Variants of a minibinder against a Bacillaceae YopX domain protein

Target, a YopX protein domain-containing protein from Bacillaceae (possibly one domain of it): MKYFVSDEHWDLIGYSKQLKALHTRVNKNTYDFFSNNSFHDAHIFDIKLINHSNSSSEDVEELDPTSLEARIKHVNGDEYTLIWNGVKKYRFDYDITTNTYVNSNEIVCEGKRGIDEWGYDEIILLNEQYLSHEIILHSGAEILIHCREIDLKKY

Starting minibinder, 68 residues: GPPTLEELLQIFAERYDEFARNDPEHRELFERFAPVMQDAADENDAELARSAIFRLDFLIERIRARRQ

The site combined an N-terminal loop of the target (Phe4 to Trp10), the following helix (Leu12 to Lys20), the stretch from Phe34 to Asp41, and Tyr101, Gly119, Tyr120 and His138. The binder faced it mainly with helices 2 and 3. All structures and binding outcomes described here came from a model that predicts structure, and none was measured. Each round made one or more changes to the incumbent, the best binder design up to that point.

Round 1 combined F58S and L59H in helix 3. Binder Phe58 had rested against target His40, Gly119 and Tyr120, and Leu59 against target Asp7 and Trp10. The calculation disfavored the pair. No reliable binding pose emerged, perhaps because both hydrophobic side chains had become polar, though their effects could not be separated.

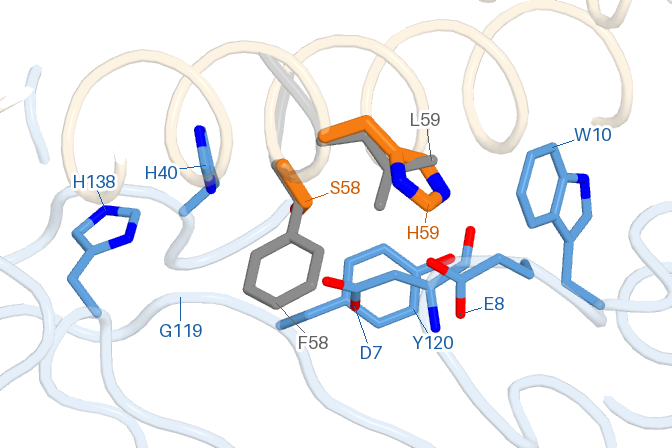
F58S and L59H are laid onto the earlier pose, with old side chains gray, new ones orange and target residues, including Asp7, Trp10, His40 and Tyr120, blue. Throughout, dashed lines are the polar contacts of just the one model drawn; a bond that most other predictions lack is treated as absent in the text.

Round 2 tried V36Y in helix 2, where the valine had touched target Leu12. This variant was disfavored and could not be placed on the target with confidence. A tyrosine ring may have been too large for the space beside that leucine.

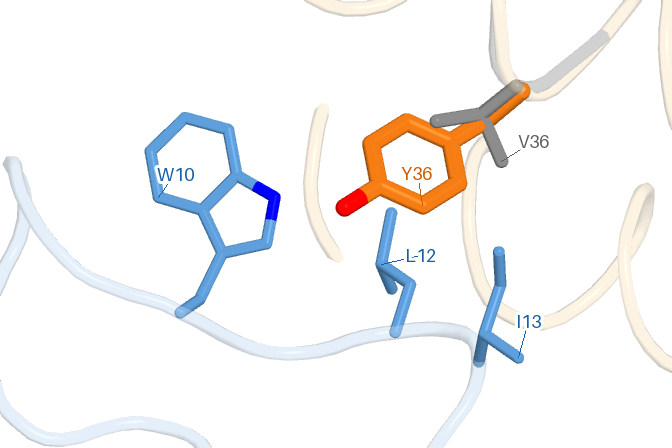
V36Y is overlaid on the earlier pose beside target Trp10, Leu12 and Ile13.

In round 3, D57E accompanied F58D. Binder Asp57 had only grazed target His40, whereas Phe58 had covered target His40, Gly119 and Tyr120. The calculation favored the incumbent over this variant, whose placement was uncertain. Putting a carboxylate against an aromatic patch plausibly cost more than lengthening a peripheral acid, but neither change was tested alone.

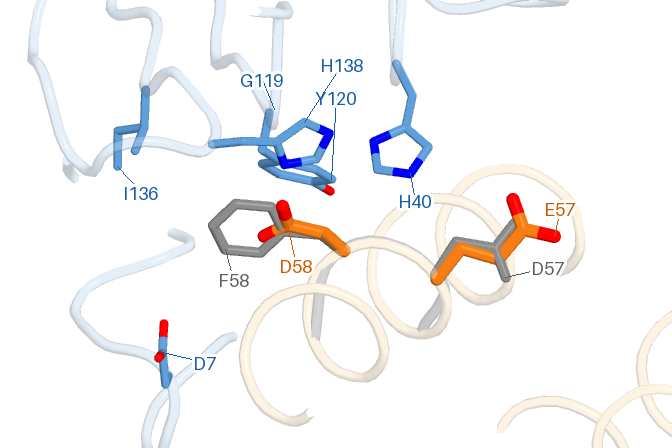
D57E and F58D are laid onto the earlier pose near target His40, Gly119 and Tyr120.

Round 4 introduced L48W at a helix 3 position that had packed against target Leu12 and Ile13. It was disfavored by the calculation. The model found no dependable pose, and the rigid indole probably needed more room than the target helix allowed.

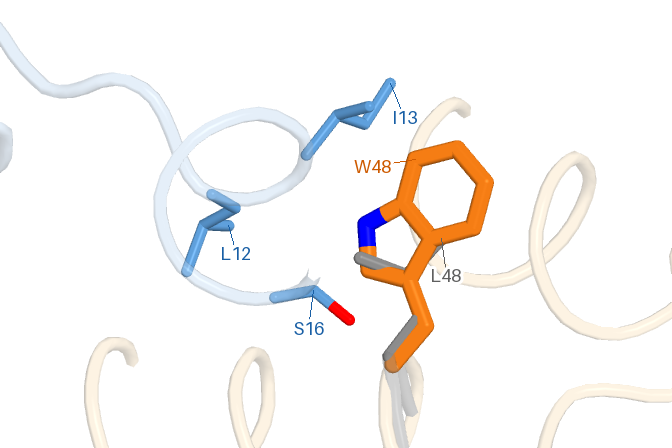
L48W is superimposed on the earlier pose with target Leu12, Ile13 and Ser16.

Round 5 made F33V in helix 2, replacing a ring that had leaned on target Trp10 and Leu12. The calculation disfavored it and left the binding arrangement unresolved. Valine may have been too short to reach those residues, and its branching near the backbone suits helices poorly.

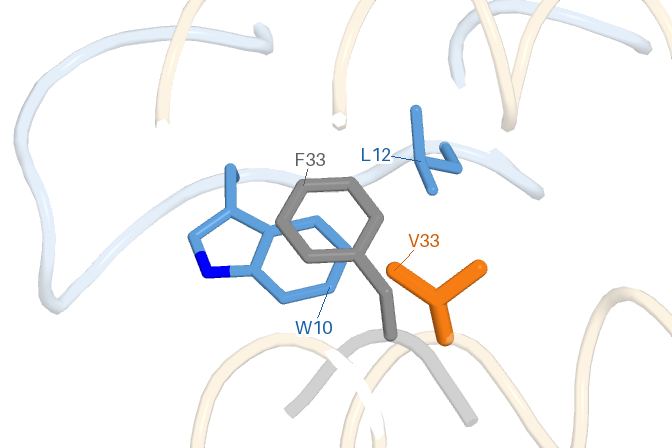
F33V is shown with target Trp10 and Leu12.

Round 6 tested F58S alone, removing the ring that lay on target His40, Gly119 and Tyr120. The change was disfavored, with no trustworthy pose. Serine here was therefore harmful even without L59H, likely because a small hydroxyl side chain could not replace the aromatic packing.

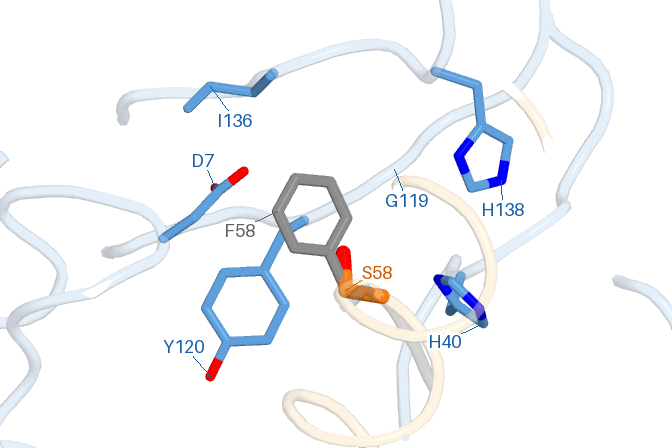
F58S is laid onto the earlier pose near target His40, Gly119, Tyr120 and His138.

In round 7, F33M replaced the binder phenylalanine next to target Trp10 and Leu12. The calculation favored this change, and it entered the incumbent. Met33 kept both partners, although binder Pro2 no longer packed against target Asn36, nor binder Arg32 against target Glu8. Long and flexible, methionine may have retained the reach that valine lacked while fitting more easily than a ring. The contacts alone did not explain the gain.

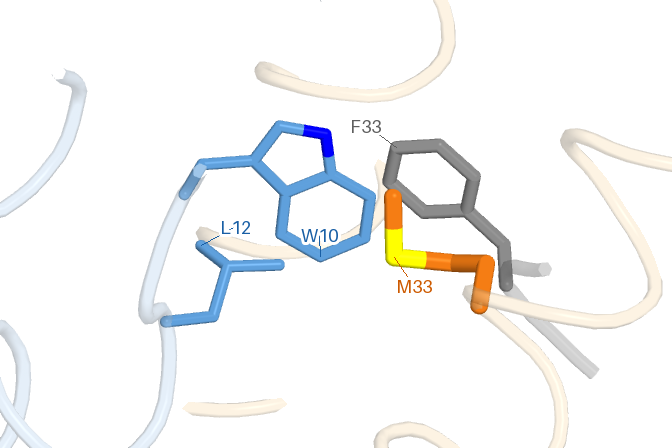
F33M appears beside target Trp10 and Leu12.

Round 8 applied F58A to the Met33 design, at the position facing target His40, Gly119 and Tyr120. It was strongly disfavored, and the model could not settle on a complex. Alanine is nonpolar and suits helices, so the likeliest problem shared with serine and aspartate was loss of the large ring.

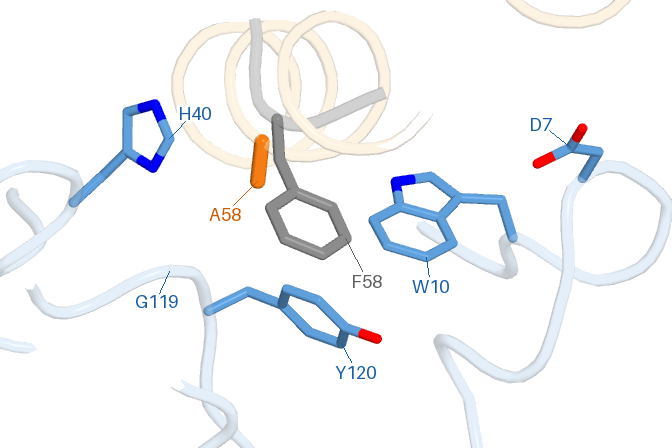
F58A is shown with target residues including His40, Gly119 and Tyr120.

Round 9 made Q68L at the binder's C terminus, where glutamine had formed a hydrogen bond with target Ser104. The calculation disfavored it by a wide margin and gave no reliable pose. Leucine's side chain cannot make that bond, though this seemed an incomplete explanation for so large an effect at a chain end.

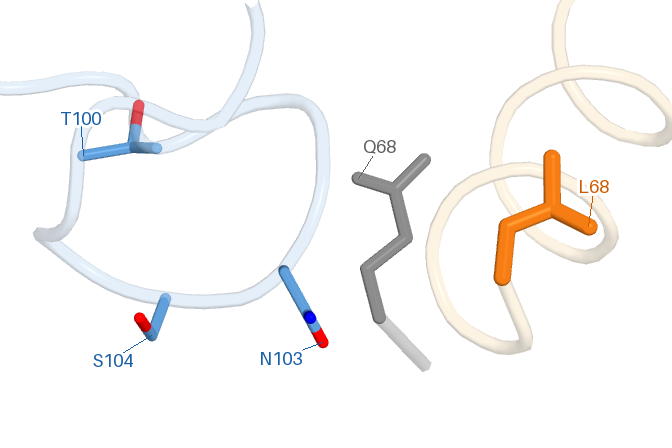
Q68L is drawn with target Thr100, Asn103 and Ser104.

Round 10 paired E47Q with S51R in helix 3. Binder Glu47 had lightly brushed target Lys20, Tyr31, Ser35 and Asn36, while Ser51 had scarcely reached target Leu12 and Tyr120. The pair was strongly favored, and both changes were carried forward with Met33.

Binder Gln47 now packed against target Ser35. Arg51 lay along target Tyr15 and Leu19 and hydrogen bonded to the target backbone at Phe34 and Asn37. Elsewhere, binder Ala65 gained packing with target Tyr101, and binder Glu61 gained a hydrogen bond to target His40 while nearing the like charge of target Asp41. Arginine may have filled space that serine left empty, with its stem on nonpolar surface and its tip at backbone carbonyls, but the credit belonged to the two changes together.

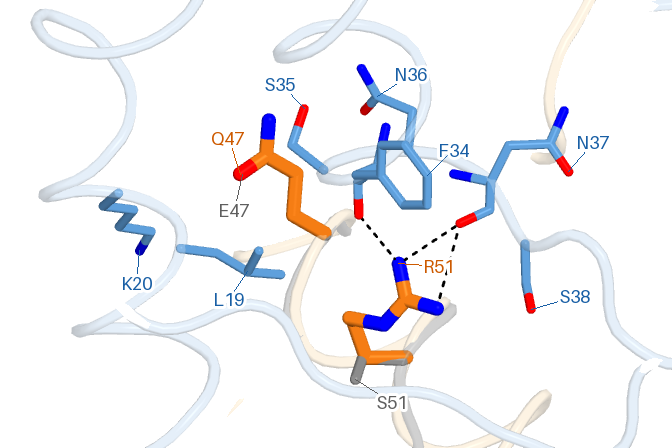
E47Q and S51R are shown with target Leu19, Lys20 and Phe34 through Ser38.

Round 11 tried R55I. The arginine had packed against target Phe4, Trp10, Leu12 and Tyr120 and hydrogen bonded to the backbone of target Ser6. The calculation disfavored the change. Ile55 kept much of the packing but lost target Trp10 and Ser6. Backbone hydrogen bonds from binder Arg32 to target Glu8 and from binder Arg51 to target Asn37 also disappeared. New packing, of binder Gln47 with target Lys20 and binder Phe58 with target Phe4 and His138, apparently did not compensate.

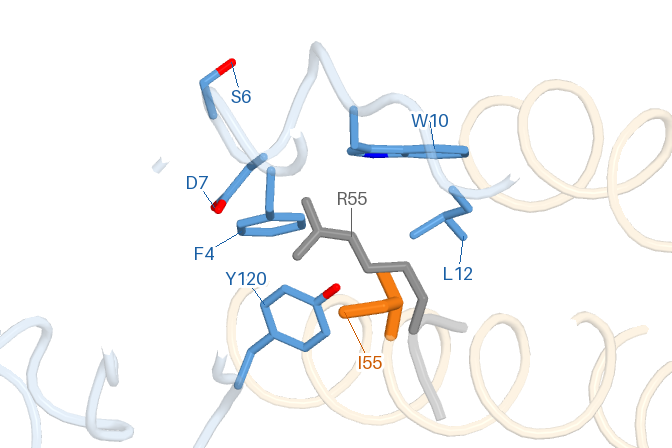
R55I is drawn among target Phe4, Ser6, Trp10, Leu12 and Tyr120.

In round 12, R62M replaced a helix 3 arginine that had touched target Tyr101 and formed a salt bridge with target Asp7. The variant was heavily disfavored. Met62 made no consistent contact with the target, suggesting that a long side chain without positive charge was not enough.

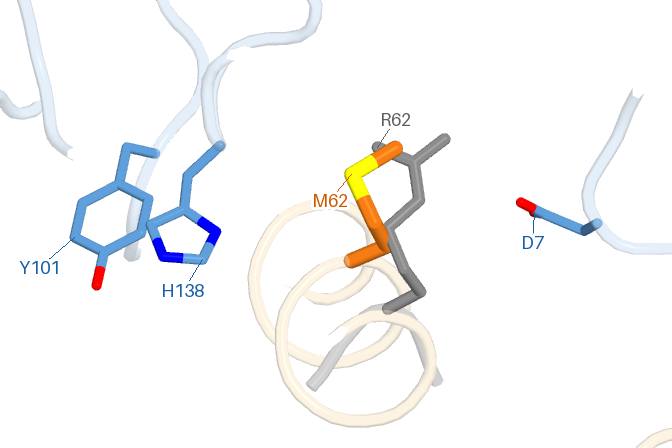
R62M appears with target Asp7, Tyr101 and His138.

Round 13 combined D45R and Q68T. Binder Asp45, in the loop before helix 3, had formed a salt bridge with target Lys20, while Gln68 by then only skimmed target Asn103. The calculation strongly disfavored the pair, and its pose was uncertain. Charge reversal likely turned attraction to the lysine into repulsion, but Q68T may also have contributed, given the earlier result at that position.

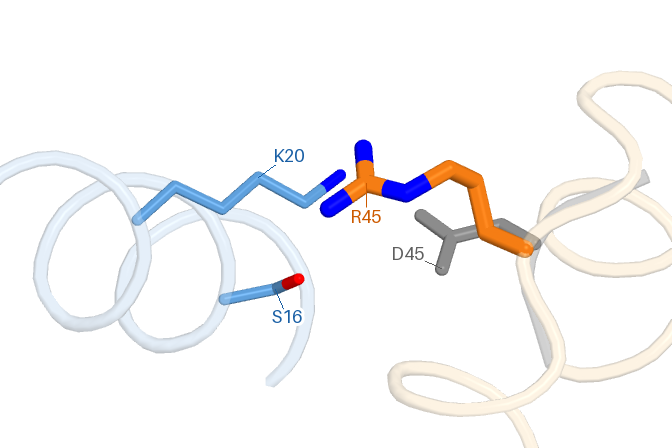
D45R is overlaid on the earlier pose beside target Ser16 and Lys20.

Round 14 introduced L59F where leucine had sat against target Asp7 and Trp10. By a large margin, the calculation favored the incumbent. The variant had no well-defined pose. A ring may have crowded the target loop, which would also fit the result with histidine in round 1.

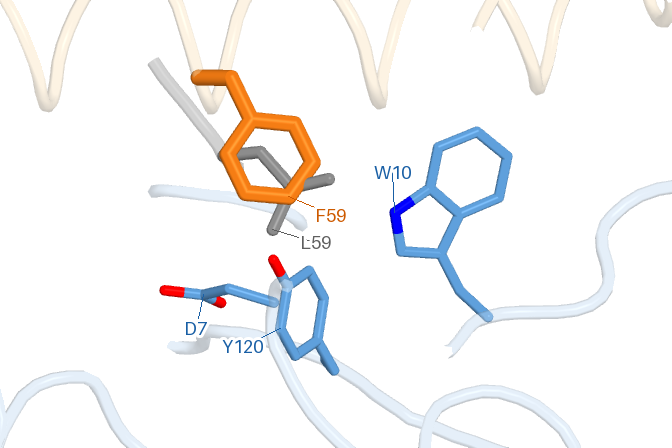
L59F is shown near target Asp7, Trp10 and Tyr120.

Round 15 made F54V in helix 3, where the ring had lain on target Asn37 and Ser38. This change was favored by the calculation and joined the incumbent. Val54 packed against target Ser38, His40 and Tyr120. Binder Arg51 traded its hydrogen bonds with target Phe34 and Asn37 for ones with target Ser16 and the Ser35 backbone. The smaller side chain may have let the helix seat more comfortably beside this polar loop.

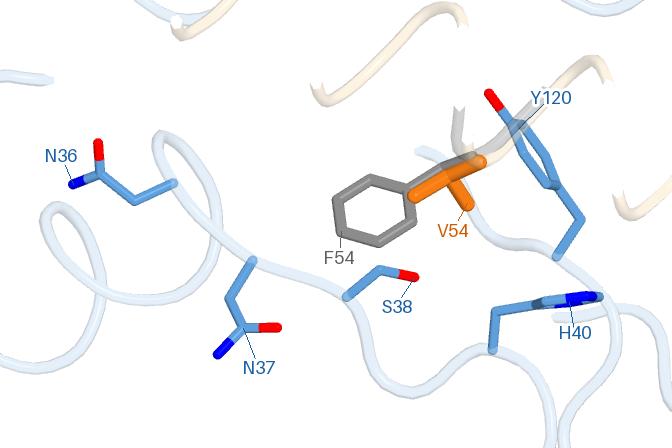
F54V is drawn with target Asn37, Ser38, His40 and Tyr120.

Round 16 tested R62Y, at the arginine that packed against and paired its charge with target Asp7. The calculation strongly disfavored it, and no convincing complex was obtained. As with methionine, loss of the salt bridge was the probable cause.

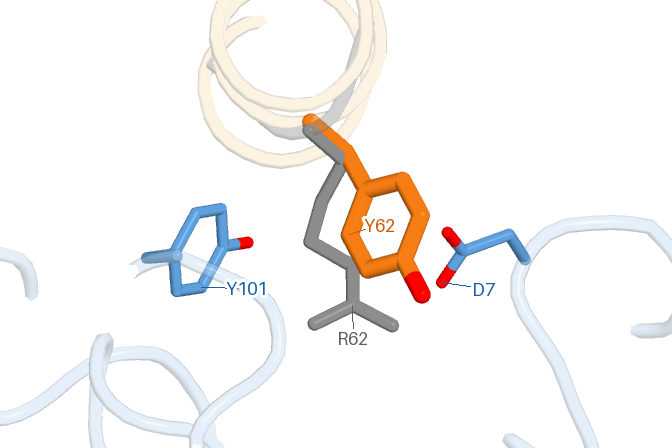
R62Y is laid onto the earlier pose next to target Asp7 and Tyr101.

The best design of the series carried F33M, E47Q, S51R and F54V: GPPTLEELLQIFAERYDEFARNDPEHRELFERMAPVMQDAADENDAQLARRAIVRLDFLIERIRARRQ

The calculation strongly favored it over the start and predicted its interface with confidence.

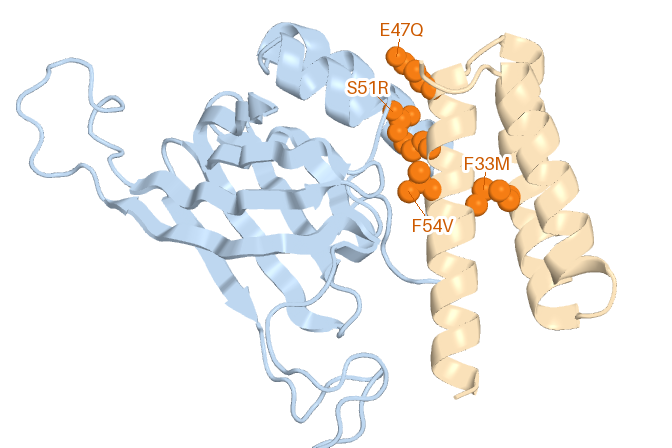
The whole final complex is shown with the target pale blue, the binder pale orange and the side chains from F33M, E47Q, S51R and F54V as orange spheres.

Overall, the predictions favored a binder whose helix 3 carried most of the interface, with nonpolar side chains of well-matched size. They preferred the Phe58 ring over target His40, Gly119 and Tyr120, a compact Val54 beside it, Leu59 against target Trp10, and Leu48 against target Leu12 and Ile13. On helix 2, flexible Met33 and small Val36 suited the surface around target Leu12.

Among polar residues, the predictions favored binder Arg55 and Arg51 (the latter tested only with Gln47), which both packed against the target and hydrogen bonded to its backbone. They also favored complementary charges, with binder Arg62 at target Asp7 and, less certainly, binder Asp45 at target Lys20. The changes predicted to be worth avoiding were small side chains at binder position 58, valine at 33, aromatic rings at 36, 48 or 59, loss of arginine at 55 or 62, and leucine in place of Gln68.